# Designing a minibinder for diphthamide biosynthesis protein 3

The target is diphthamide biosynthesis protein 3, a small eukaryotic protein.

Target sequence: MSFYDEIEIEDMIFDADQGILTYPCPCGDKFQIALDDLKDGEEVAVCPSCSLMIKVIFDPEDLEQFEES

Starting minibinder, 83 residues: PNPPPSPEEAAKIELLFRIAESARARLEAAIDAGVSPDSAEMRAIREKVRRMIARLERRERENPGYRRARELIEELRRLLARA

The site is strongly acidic. Target E8, E10 and D11 form one cluster of negative charge, and D59, E61 and D62 form another, followed by Q65 and the aromatic F66. The binder meets them with its first two helices.

All structures and outcomes here are computed rather than measured, so experiments might tell a different story. Each mutant makes one or more swaps in the template, the best design so far, and is compared with it.

## 1. I19M+R55F

Suppose I19M+R55F is introduced into the binder. What happens to its binding?

Prediction: It probably weakens greatly, and the template stays. Binder I19 in helix 1 rests against target D62, while R55 in helix 2 forms salt bridges with target E8 and E10. The mutant has no reliable modelled placement. Losing those bridges is a plausible cause, though neither swap is tested alone.

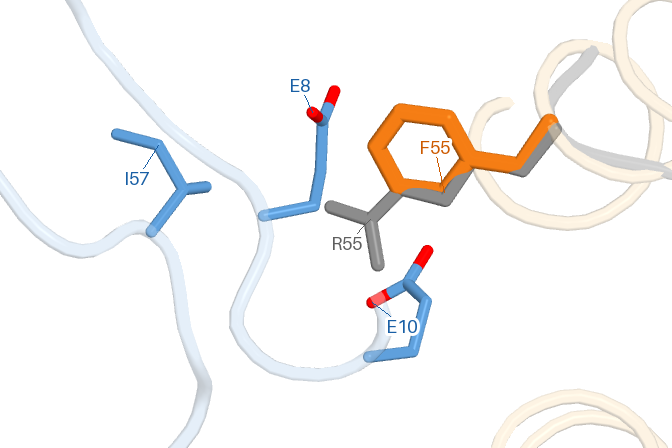
R55F overlaid on the earlier design's pose, with the old side chain gray, the new one orange, and target E8, E10 and I57 blue. Each close-up shows one of several predicted models, with close polar atoms joined by dashes; the description keeps to bonds found in a majority of the models.

## 2. K12E

If we make K12E, do we lose affinity?

Prediction: Yes, computed affinity falls, so lysine stays. K12 in helix 1 hydrogen-bonds to the backbone of target D11 and touches target I13. The mutant's position is uncertain, but glutamate would bring negative charge to an acidic patch, suggesting repulsion.

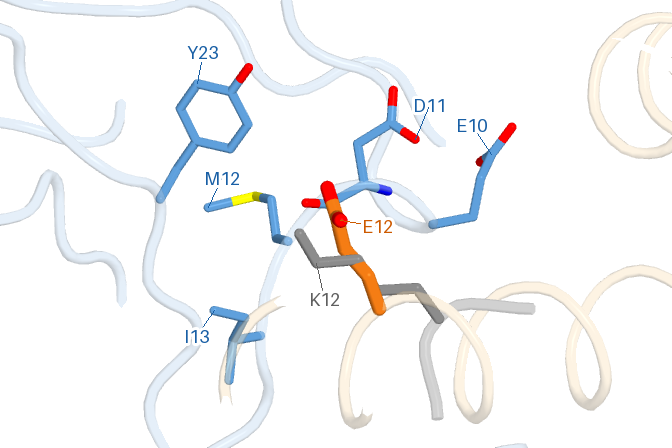
K12E near target E10, D11 and I13.

## 3. I19M+K48R

What does I19M+K48R do to the interaction with the target?

Prediction: It tightens the modelled interaction, and this mutant becomes the template. Where I19 touches only target D62, the longer, flexible methionine also reaches Q65 and F66. In helix 2, R48 keeps lysine's salt bridges to target E61 and D62, while the one to D59 becomes a simple contact.

Elsewhere, binder R55 gains a bridge to target D62 but loses its packing against E10, and binder E8 and K12 let go of target I13. Broader packing by methionine may help, but the credit belongs to the pair.

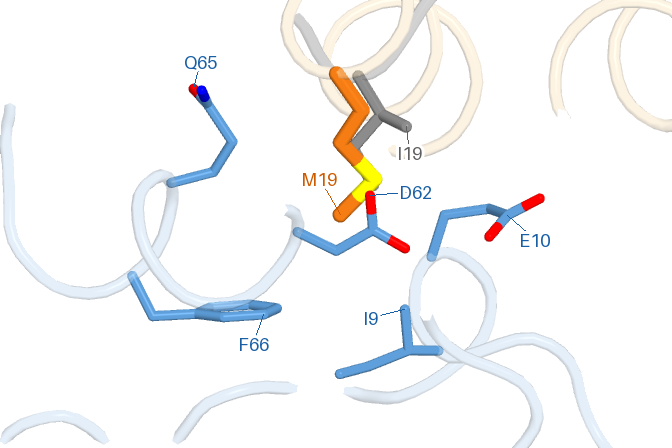
I19M near target D62, Q65 and F66.

## 4. L16H

If the L16H mutant is made, does it lose grip on the target?

Prediction: Yes, its grip is expected to loosen sharply, and leucine is retained. L16 in helix 1 lies against target E10, whereas the histidine mutant finds no convincing fit. A polar, rigid ring may be a poor substitute for leucine against the carbon portion of that glutamate.

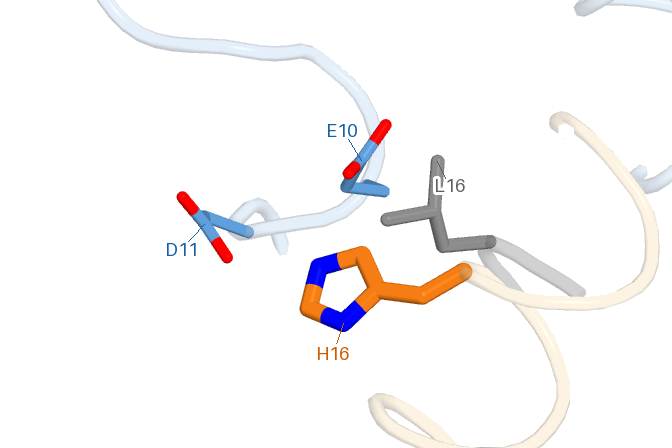
L16H beside target E10 and D11.

## 5. R48Y+R59Y

Suppose the binder receives R48Y+R59Y. What happens to its binding?

Prediction: It likely becomes much weaker, so both arginines stay. From helix 2, R48 pairs with target E61 and D62, and R59 with target D11. The mutant cannot be placed with confidence. Neutral tyrosines would give up salt bridges to both acidic clusters, though each swap's share of the damage is unknown.

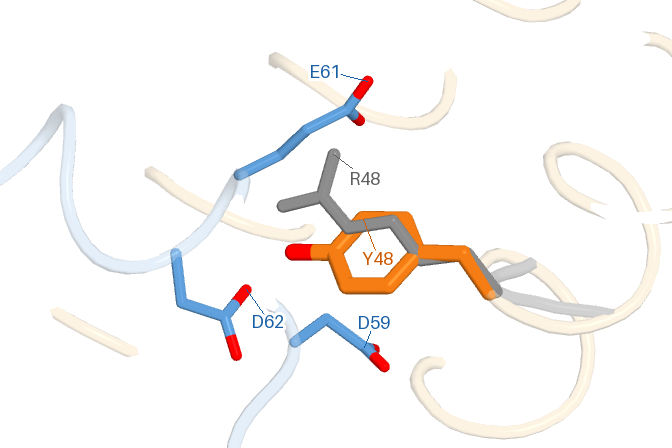
R48Y overlaid on the earlier design's pose, near target D59, E61 and D62.

## 6. L15R+M19V

If we make L15R+M19V, does affinity drop?

Prediction: Yes, predicted affinity drops steeply, and the template is unchanged. In helix 1, L15 touches target E10, M19 touches target D62, and both meet target Q65 and F66. No dependable complex emerges for the mutant. Adding a charge while shortening its neighbour may spoil this shared hydrophobic patch.

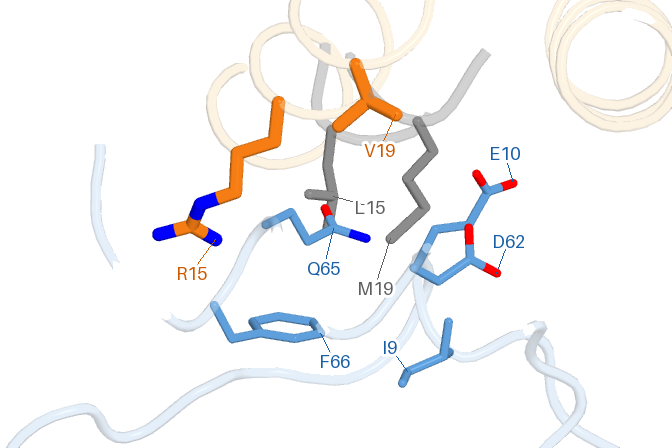
L15R+M19V with target E10, D62, Q65 and F66.

## 7. L15E

How does L15E affect the interaction with the target?

Prediction: It loosens the computed interaction severely, so L15 remains. Leucine nestles against target E10, Q65 and F66, while the mutant's contacts are unresolved. Glutamate probably suits neither the acid nor the aromatic ring. Together with the previous mutant, this suggests that position 15 needs a nonpolar side chain.

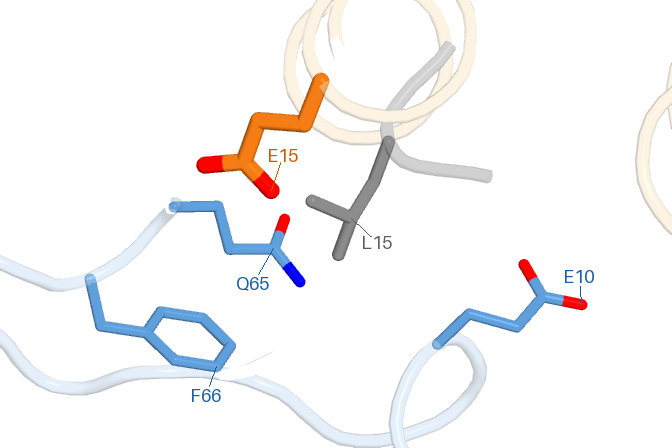
L15E among target E10, Q65 and F66.

## 8. K12Q+M19F

Does a K12Q+M19F mutant lose its hold on the target?

Prediction: Yes, its hold likely weakens, and neither swap is kept. In this template K12 touches target E10 and D11; glutamine instead hydrogen-bonds to the D11 backbone. F19 keeps methionine's partners and adds target I9 and E10, but binder L15 loses its contact with E10. The lost positive charge, crowding by the ring, or both may outweigh the new contacts.

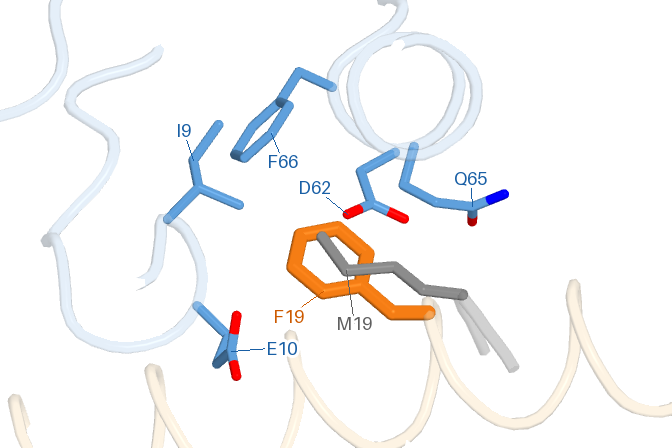
M19F with target I9, E10, D62, Q65 and F66.

## 9. R26F

Suppose R26F goes into the binder. How does binding respond?

Prediction: It probably weakens, so the template keeps arginine. R26 in helix 1 forms a salt bridge with target E61, whereas phenylalanine makes no lasting contact. Binder R48 also loses its bridge to E61, so reduced charge pairing there is the likely cost.

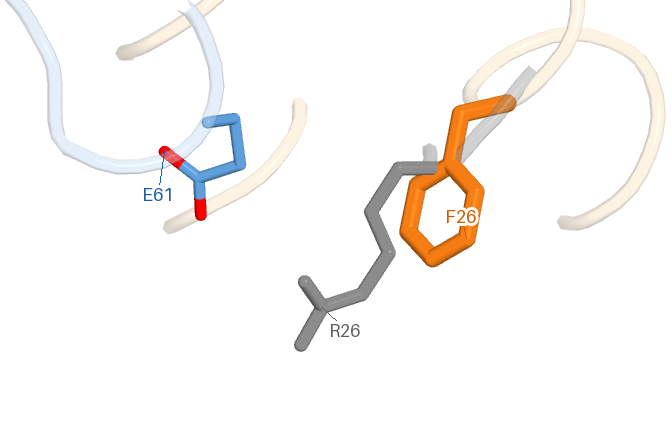
R26F and target E61.

## 10. R59K

If we make R59K, do we lose affinity?

Prediction: No, we are expected to gain it, and K59 joins the template. Arginine and lysine both form a salt bridge from helix 2 to target D11. The charge pairing survives, but the contacts do not explain lysine's advantage.

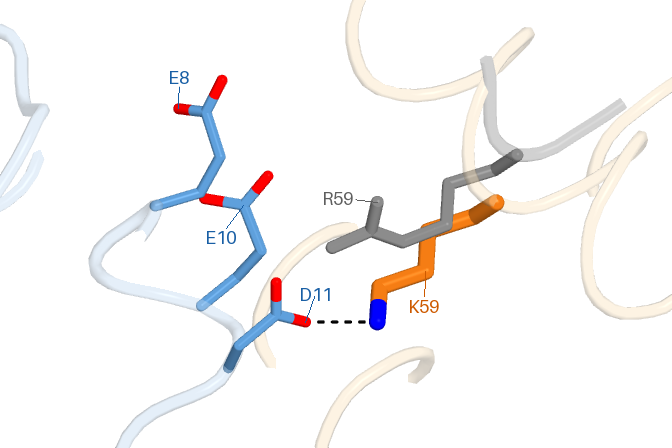
R59K near target E8, E10 and D11.

## 11. R18D

What does R18D do to the interaction?

Prediction: Nothing notable; the modelled interaction holds, and the template keeps R18. This helix 1 arginine only grazes target Q65, and aspartate sits against the same residue. Reversing the charge may be tolerated because that partner is neutral.

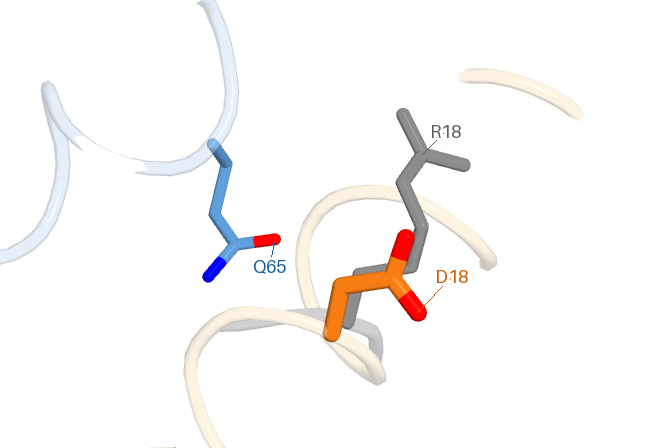
R18D beside target Q65.

## 12. L16I

If the L16I mutant is made, does its grip loosen?

Prediction: No, its computed grip stays about the same, and the swap is not adopted. Isoleucine lies against target E10 as leucine does. Binder E8 and K12 regain contact with target I13, and binder K59 adds a bridge to target E8, without clear benefit. Unlike histidine, isoleucine preserves the aliphatic character this position seems to need.

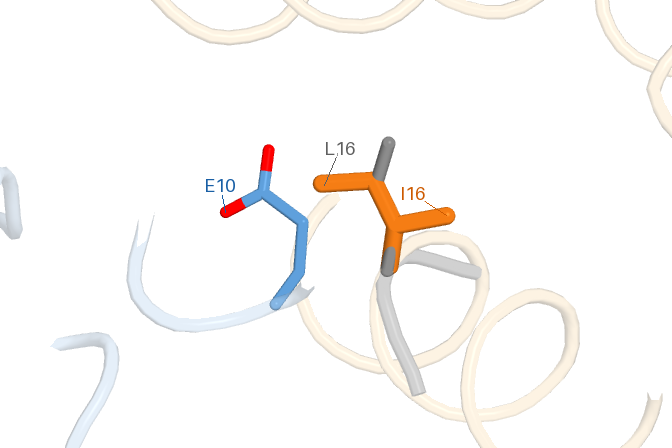
L16I next to target E10.

## 13. M19R+R48Y

Suppose we introduce M19R+R48Y. What becomes of binding?

Prediction: It likely weakens a great deal, and both swaps are dropped. In the template, M19 lies against target D62, Q65 and F66, while R48 touches target E61 and bridges to D62. The mutant has no trustworthy bound arrangement. Charge beside the aromatic ring, the lost salt bridge, or both could be responsible.

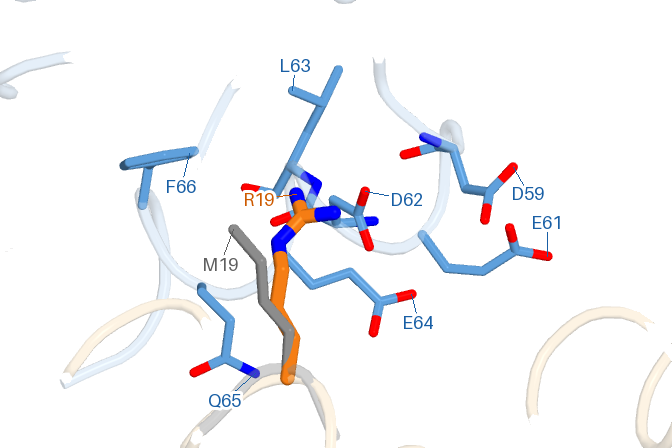
M19R overlaid on the earlier design's pose, with target residues including D62, Q65 and F66.

## 14. F17I

If we make F17I, does it cost affinity?

Prediction: No, predicted affinity rises, and I17 is carried forward. Neither phenylalanine nor the smaller isoleucine at this helix 1 position touches the target consistently, so the contacts leave the gain unexplained.

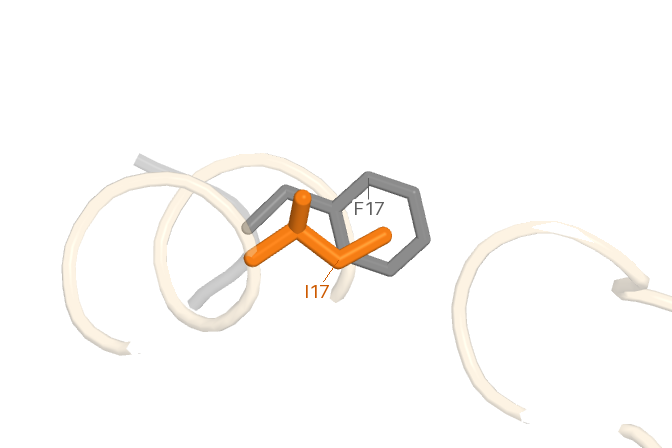
F17I, with no target residue close enough to draw.

## 15. E28R

What effect does E28R have on the interaction with the target?

Prediction: It tightens the computed interaction, and R28 enters the template. Neither side chain at this helix 1 position makes a stable target contact. Replacing an acid with a base makes the binder more positive, which may attract the acidic target from a distance.

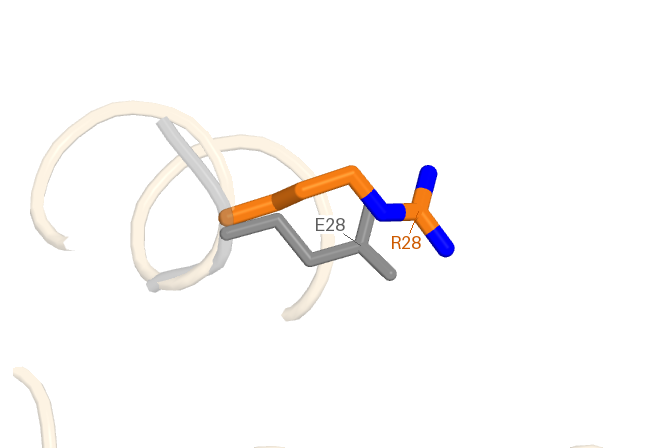
E28R, with no target residue near enough to show.

## 16. L16K

If the L16K mutant is made, does it lose grip on the target?

Prediction: Yes, its modelled grip loosens greatly, so leucine stays. L16 rests on target E10, and although lysine could in principle pair with that acid, the mutant cannot be reliably positioned. With histidine also faring badly and isoleucine tolerated, nonpolar packing appears to matter more here than opposite charge.

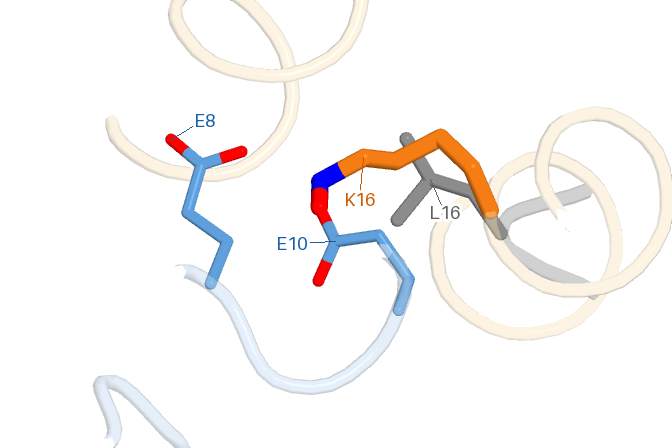
L16K near target E8 and E10.

## Which design comes out best?

The best design carries F17I+M19 and its companion swaps, written from the start as F17I+I19M+E28R+K48R+R59K. It is predicted to bind far better than the starting design, and its interface is modelled with confidence.

Final sequence: PNPPPSPEEAAKIELLIRMAESARARLRAAIDAGVSPDSAEMRAIRERVRRMIARLERKERENPGYRRARELIEELRRLLARA

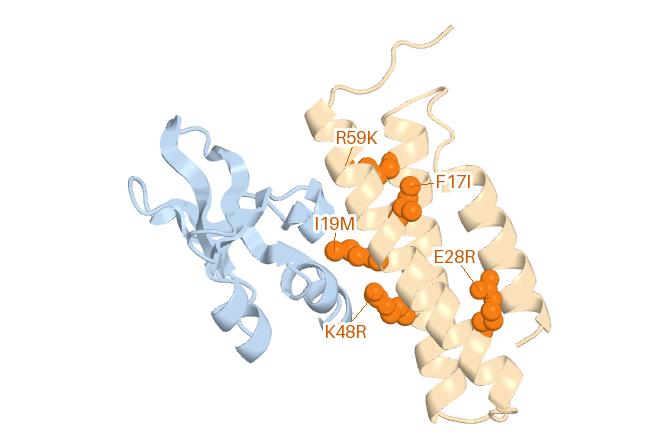
The whole final complex, with the target pale blue, the binder pale orange, and side chains that differ from the start as orange spheres.

## What does this target want from a binder?

The predictions favor a small nonpolar patch supported by positive charge. On helix 1, L15 and M19 cover target Q65 and F66, while leucine or isoleucine at 16 meets target E10. Methionine's benefit is seen only together with K48R.

Basic side chains suit the acidic clusters. Binder R26, R48 and R51 engage the cluster of target D59, E61 and D62. Binder K12, R58 and K59 meet that of target E8, E10 and D11, and binder R55 spans both. Position 18 tolerates charge reversal, and away from the interface the predictions favor I17 and R28.

They disfavor glutamate at 12 or 15, histidine or lysine at 16, and phenylalanine at 26. Arginine at 15 or 19 and aromatic rings at 48, 55 or 59 also look risky, though that evidence comes only from paired swaps.